Mutating a minibinder against a bacterial TetR-family transcriptional regulator

Target, the TetR-family regulator: MPKAETNSEKVDETTPRSARKRQAIVEAATEIFLINGYLGTNMDEIAARSAVSKQTVYKHFSSKEALFVEIVSSLTDRTGDRVHGDAPPADPDNLAAYLEDYAFRQLYIVLNPRIMQLRRLVIGEVPRFPELARVLYERGPLRAIGILASLFETLKAQGLLEFDDAIVAASHFNWLVMSTPLNQAMLLGDDAIPGPDALRKEARDGVKVFLAAYGR

Starting binder, 72 residues: SNEDLLDEYDGFDSGDLEDLAEMFIILMRMYLEMERDPDSSPELLRRARDALFDLLDRIFFGRDEDGRPFGV

A model of the two together, with the target as the first chain:
Amino acid sequence: MPKAETNSEKVDETTPRSARKRQAIVEAATEIFLINGYLGTNMDEIAARSAVSKQTVYKHFSSKEALFVEIVSSLTDRTGDRVHGDAPPADPDNLAAYLEDYAFRQLYIVLNPRIMQLRRLVIGEVPRFPELARVLYERGPLRAIGILASLFETLKAQGLLEFDDAIVAASHFNWLVMSTPLNQAMLLGDDAIPGPDALRKEARDGVKVFLAAYGR
Amino acid sequence: SNEDLLDEYDGFDSGDLEDLAEMFIILMRMYLEMERDPDSSPELLRRARDALFDLLDRIFFGRDEDGRPFGV
Repeated sequence: MPKAETNSEKVDETTPRSARKRQAIVEAATEIFLINGYLGTNMDEIAARSAVSKQTVYKHFSSKEALFVEIVSSLTDRTGDRVHGDAPPADPDNLAAYLEDYAFRQLYIVLNPRIMQLRRLVIGEVPRFPELARVLYERGPLRAIGILASLFETLKAQGLLEFDDAIVAASHFNWLVMSTPLNQAMLLGDDAIPGPDALRKEARDGVKVFLAAYGR
Repeated sequence: SNEDLLDEYDGFDSGDLEDLAEMFIILMRMYLEMERDPDSSPELLRRARDALFDLLDRIFFGRDEDGRPFGV
């Protein structure tokens, strides 16, 4: 077995064992790119961090660029196996609680420290990367207001809300709930992010004002 | 009850959202470094840009186990 001693254990890249080694290399490279930056990282360093031989790393990835492509693919190709569905139907007997739960979940998701870090990073790069900032705005708050407007049209059809313009009503709801805690989190840092009880109070207070203006 | 919404909230898995946001932050920092390097591949930069947009989409269009949106 002279010429197959080492190679026999790395012959098939499609085996579960080979796939785990490949993934370990990708994970190690991601960490090192974060710590040292892309330009400050080389393949020898990735091999050392991932606890596999240099030969094994190069067997899976011919270059730093090829490994970066795999990292990008891994980050973007995560399965869409997530369950997708509509918001739960509104309970006409308890519209306030329904909207408070909606508002609370929105506050909790948006005011997550990692989401705030992401927002600050994109905002800081607006002069250099305005297209990304526009996508963040369009897919974040603008889309959220559009979804709310569609929901509010349904609630109006049920006789639960009254308004002339669904987009305007949704915008009012969104910013009544979000404005204060979002502004604090963005400007004062993660220590200013309210805890769950405070977020529930923000949701209740915002919904109370909203329903005073728009509820039937 | 007063703690009913908290119990449902405690069941929400924000870890996936945090993972997506962390992936975006990592990729964004790498992209910005690569963009400033004149030797960077234009194709690799374009793929990184597309990935940043896809991650934002997943962050804002993704849903939890109950089918509720993750973000705004």

The site was largely helical, with hydrophobic target residues such as Phe68, Leu118 and Leu132 lying among charged ones such as Glu65, Arg114 and Arg139. The binder met it mainly through its second and third helices, which were followed by a C-terminal loop. All structures and effects on binding were computed with a model, not measured. Each variant was made from the best design so far, called the template, and compared with it.

The mutation A48I, in the binder's third helix, left the modelled interface essentially unchanged. Alanine already rested against the target's Phe68, and the larger isoleucine found no further partner. The starting design remained the template.

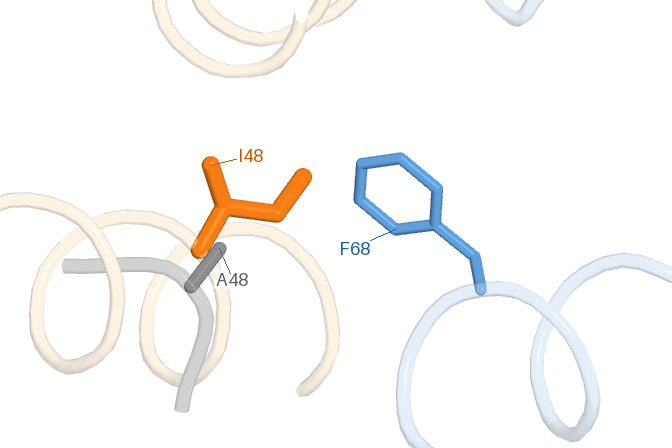
A48I beside target Phe68, with the old side chain in gray, the new one in orange and the target in blue. In every panel, a dashed line is a polar contact in that particular model; the description keeps to bonds found in a majority of the models.

D66T, in the C-terminal loop, made no appreciable difference to the modelled interface and was not kept. The aspartate had no consistent partner, and the variant's placement on the target was too uncertain to interpret.

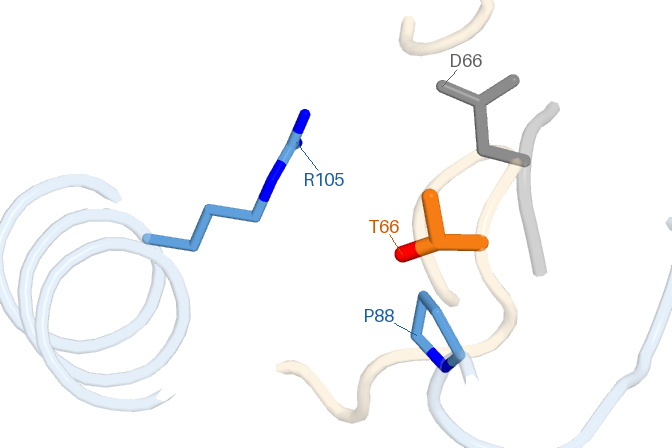
D66T near target Pro88 and Arg105, with the variant superimposed on the earlier pose.

With R68I, in the same loop, the modelled interface improved greatly. Arginine had made no lasting contact, whereas isoleucine settled against the target's Tyr102 and Arg105. A branched hydrocarbon probably suited the aromatic ring and the aliphatic stem of Arg105, without bringing a second positive charge. This variant became the template.

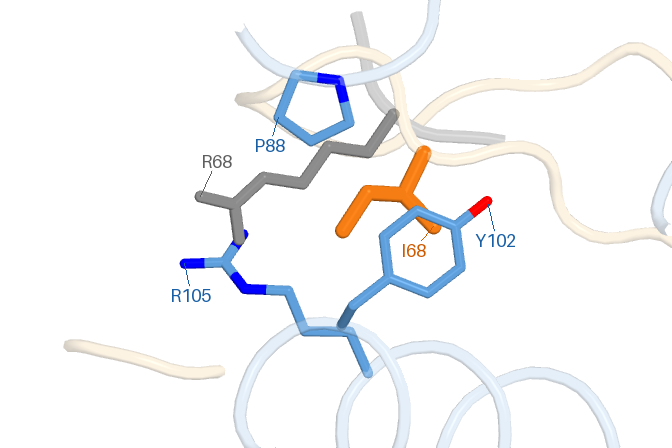
R68I with target Pro88, Tyr102 and Arg105, the old binder superimposed on the new pose.

Combining L44D and F61G in the third helix with R63K and D66N in the loop improved the modelled interface. Where Arg63 had only grazed the target, Lys63 formed a salt bridge with its Asp86 and lay against its Ile147. Position 66 exchanged a salt bridge to target Arg105 for a main-chain hydrogen bond with Ala87, and Gly61 replaced side-chain contact with target Arg143 by a backbone hydrogen bond. Asp44 looked less favorable, losing target Phe68 and sitting near the like-charged Glu65. All four were carried forward, though none could be credited individually.

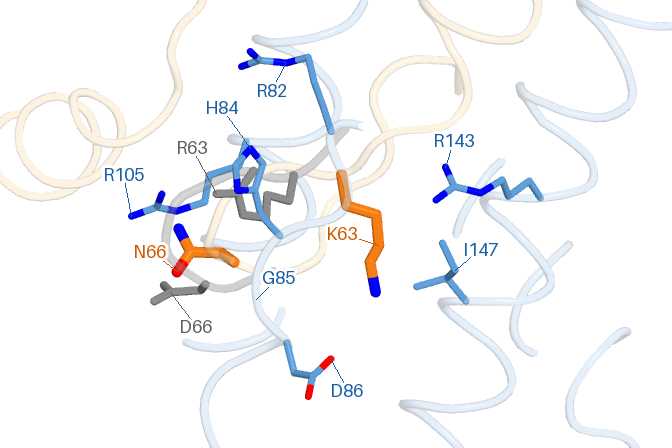
R63K and D66N among target Arg82, Asp86, Arg105, Arg143 and Ile147.

R47V, in the third helix, caused the modelled interface to deteriorate, so arginine stayed. Valine sat more firmly on the target's Val69, but elsewhere the second helix lost contacts with target Leu34, Leu75 and Leu121 while gaining others. These mixed changes offered no clear explanation.

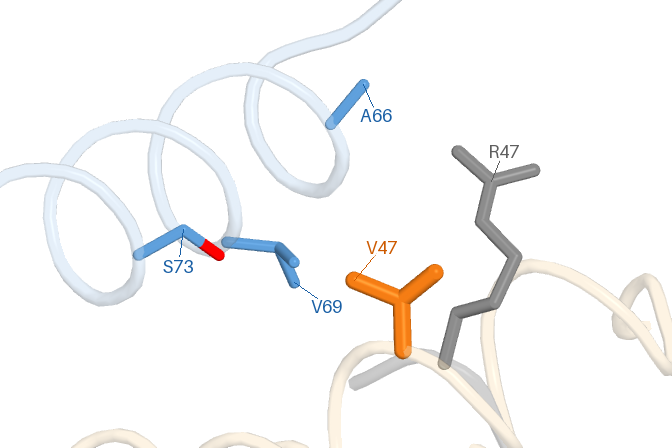
R47V beside target Ala66, Val69 and Ser73.

After F53E, also in the third helix, the modelled interface improved. Glutamate kept phenylalanine's contacts with the target's Glu131 and Val135 and added Phe129 and Leu132. Its flexible stem may have fitted this surface better than a rigid ring, with the carboxylate perhaps turned away from Glu131 toward solvent. The mutation joined the template.

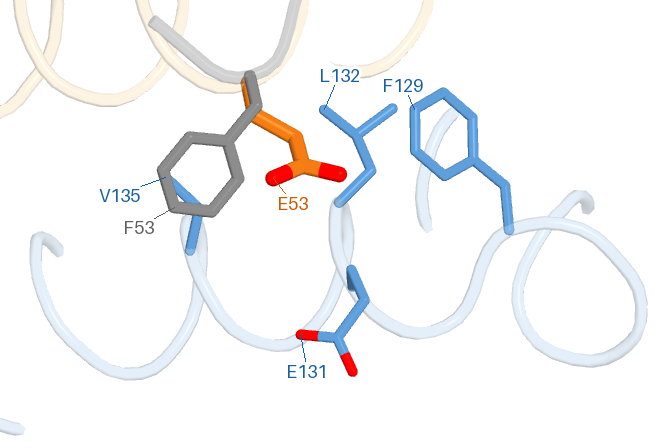
F53E with target Phe129, Glu131, Leu132 and Val135.

The loop mutation N66E made the modelled interface deteriorate sharply and was discarded. Glutamate leaned on the target's Arg105 without forming a salt bridge, and the main-chain bond to target Ala87 disappeared, as did the salt bridge from binder Glu22 to target Arg114. In this template, asparagine may have supported a loop shape that let the two backbones pair.

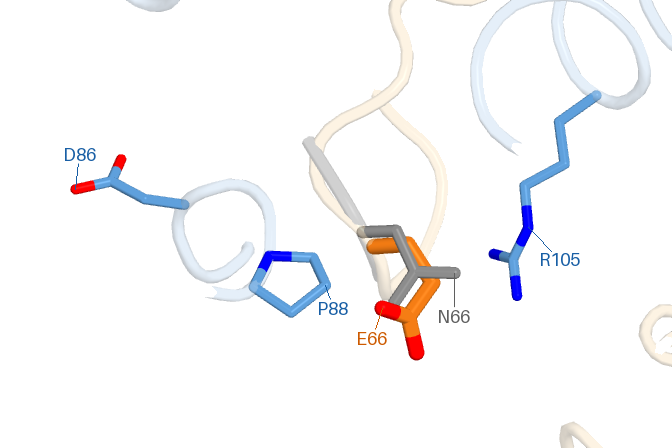
N66E near target Asp86, Pro88 and Arg105.

When L17F was introduced into the second helix, the modelled interface deteriorated, and leucine was retained. Both side chains touched the target's Ile115. However, binder Asp13 and Asp16 now paired with target Arg82, while binder Lys63 lost its bonds to Arg82 and Asp86, suggesting that the bulkier ring disturbed the loop indirectly.

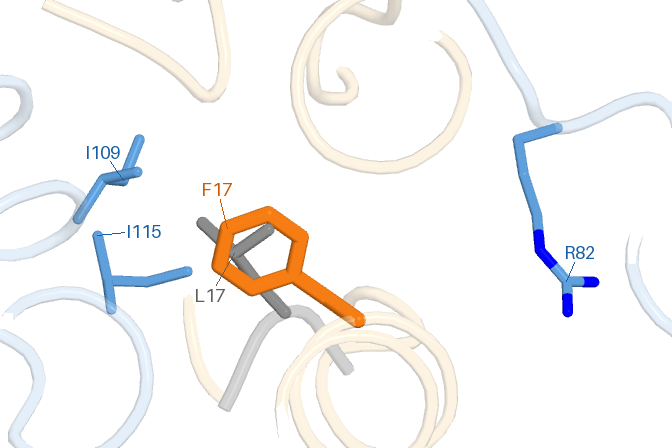
L17F with target Arg82, Ile109 and Ile115.

A variant carrying L20F, F24M and R29I in the second helix and E53R in the third showed a large deterioration of the modelled interface. Phe20 added the target's Leu75, Met24 kept the same partners, and Ile29 had none. Arg53 gave up target Phe129 and Leu132, and binder Met28 lost Glu125 and Phe129. Poorer coverage around Phe129 may have mattered, but no mutation was isolated and none was kept.

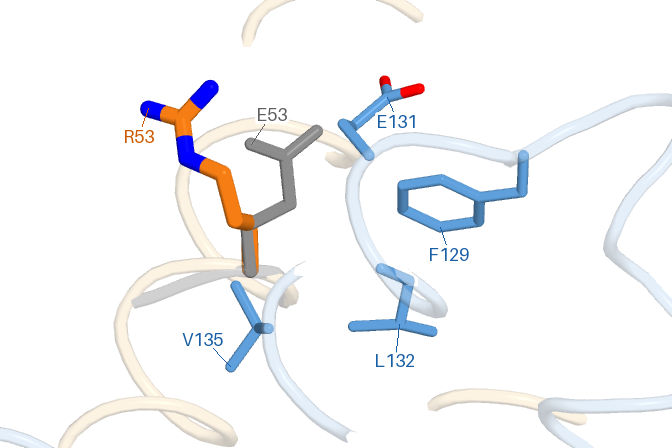
E53R with target Phe129, Glu131, Leu132 and Val135.

With G15E, in the loop before the second helix, the modelled interface held steady. Neither residue engaged the target, so the new charge probably faced solvent. The template kept its glycine.

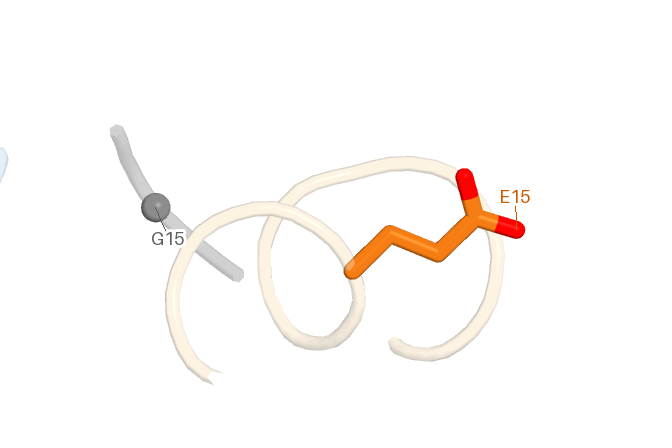
G15E, the old binder superimposed on the new pose, with no target residue near enough to draw.

Together, S14D, L27P, N66D and I68R made the modelled interface deteriorate severely, and all were dropped. Asp14, in the loop before the second helix, only brushed the target. Pro27 traded target Val72 for Leu75 and placed a residue with no backbone amide hydrogen inside that helix, possibly straining it. Asp66 regained the salt bridge to target Arg105 but lost the Ala87 bond. Arg68 lost isoleucine's contacts with target Gln106 and Ile109 and brought positive charge beside Arg105, consistent with the earlier preference for isoleucine.

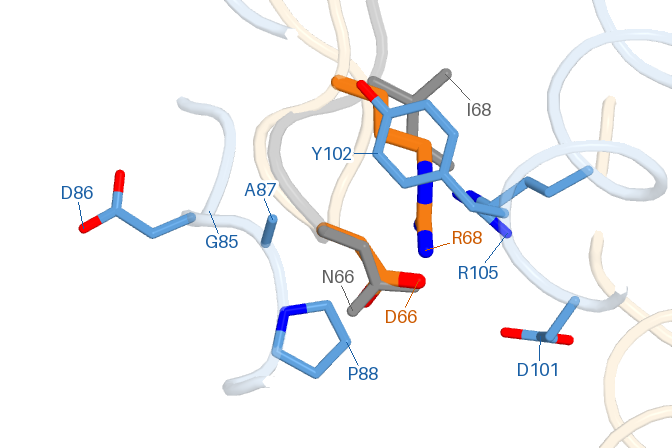
I68R and N66D among target Asp86, Ala87, Pro88, Tyr102 and Arg105.

L6T, in the first helix, had little effect on the modelled interface and was not adopted. Neither leucine nor threonine held a stable target contact in this template, which probably explained the tolerance.

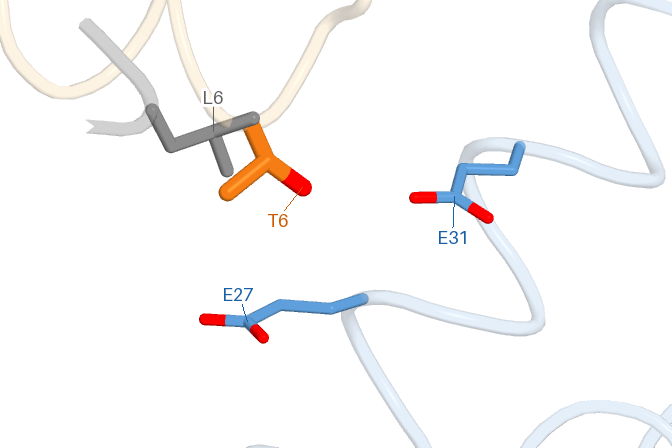
L6T with target Glu27 and Glu31, the old binder superimposed on the new pose.

With E18Q, A21L and E22R in the second helix and I59F in the third, the modelled interface deteriorated greatly. Gln18 gained a hydrogen bond to the target's Arg114, and both Leu21 and Phe59 reached its Leu118. Reversing the charge at position 22, however, removed the salt bridge to Arg114, and the second helix lost contacts with target Thr79, Ile115 and Gln117. Charge mismatch or crowding could have outweighed the gains. The template stood.

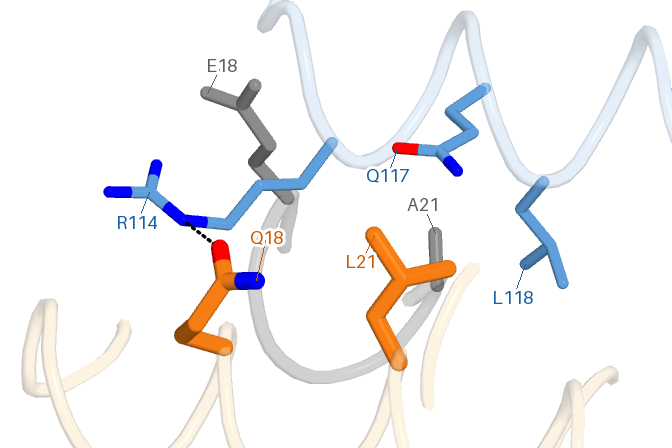
A21L and E18Q with target Arg114, Gln117 and Leu118, the old binder superimposed on the new pose.

M30Q, D39A, F60I and F70M jointly produced a steep deterioration of the modelled interface and were set aside. In the second helix, Gln30 hydrogen-bonded to the backbone of target Tyr38 but lost methionine's hydrophobic partners Leu34 and Phe68. In the third, Ile60 no longer reached target Ile115 and Leu118. In the loops, Ala39 lost a marginal contact and position 70 moved from target Arg82 to Ile109. Reduced hydrophobic packing was a plausible cause, although binder Lys63 also lost its polar bonds.

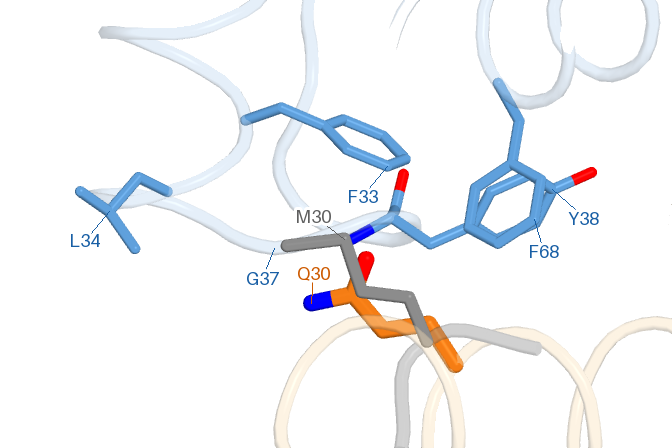
M30Q among target Phe33, Leu34, Gly37, Tyr38 and Phe68.

Under D7Q, D44R, K63R and I68Y, the modelled interface deteriorated markedly, leaving the template in place. Gln7, in the first helix, stayed clear of the target. Arg44 removed the like-charge pairing with target Glu65 but made only glancing contact. Arg63 lost lysine's links to target Arg82, Asp86 and Ile147 and approached the positive Arg143. Tyr68 hydrogen-bonded to target Asp101 but left Gln106 and Ile109. The loop mutations seemed the likelier culprits, though neither was tested alone.

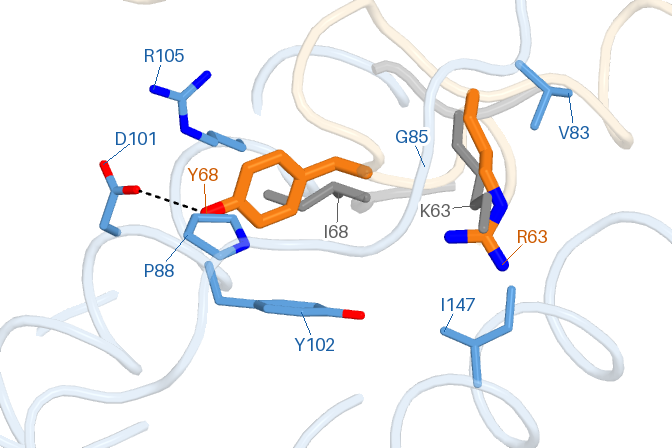
I68Y and K63R among target Pro88, Asp101, Tyr102, Arg105 and Ile147.

The variant with L17I, M30A, D44L and I68R saw the modelled interface deteriorate heavily and was rejected. Ile17 still touched the target's Ile115, and Leu44 found its Ala66 and Val69. The small Ala30 lost target Phe33, Leu34, Tyr38 and Phe68, while Arg68 abandoned the patch around Tyr102. The whole binder shifted, perhaps because these hydrophobic anchors were removed together.

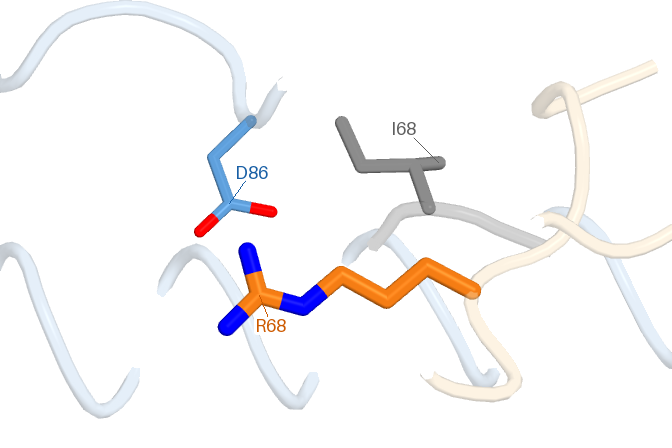
I68R near target Asp86, the old binder superimposed on the new pose.

The best design overall carried L44D, F53E, F61G, R63K, D66N and R68I. Its modelled interface was greatly improved over the start and was predicted with confidence.

Final binder: SNEDLLDEYDGFDSGDLEDLAEMFIILMRMYLEMERDPDSSPEDLRRARDALEDLLDRIFGGKDENGIPFGV

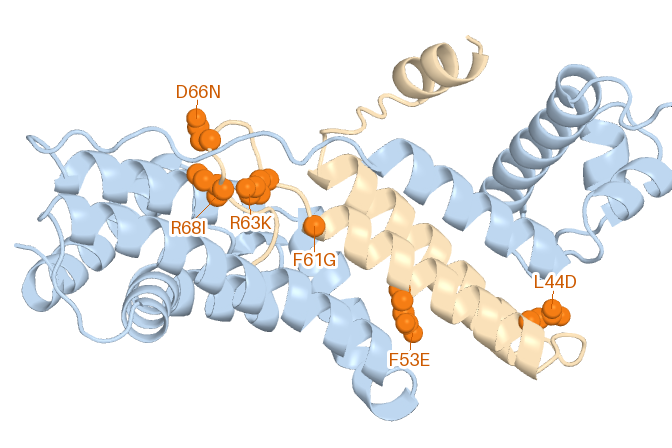
The final complex, with the target in pale blue, the binder in pale orange and the side chains that differ from the start as orange spheres.

For this target, the predictions favored a hydrophobic helical face joined to a well-seated C-terminal loop. On the helices, binder Met30 covered the target's Phe33, Leu34, Tyr38 and Phe68, while binder Phe24, Leu56 and Phe60 gathered around target Leu118. Acidic side chains at binder positions 22 and 57 paired with target Arg114 and Arg139, and glutamate was preferred to phenylalanine at 53. In the loop, the clearest preference was for a branched hydrophobic residue, isoleucine, at 68, against target Tyr102 and Arg105. Asparagine at 66 paired with the target's backbone and lysine at 63 with its Asp86, although the evidence for lysine came only from combined mutations.

The predictions disfavored phenylalanine at binder position 17, valine at 47 and especially glutamate at 66. Less certainly, combined variants argued against proline within the second helix, a positive charge at 22, and a small or polar residue at 30. Above all, they favored keeping position 68 aliphatic, away from arginine, and preserving the loop's hold on the target over adding contacts elsewhere.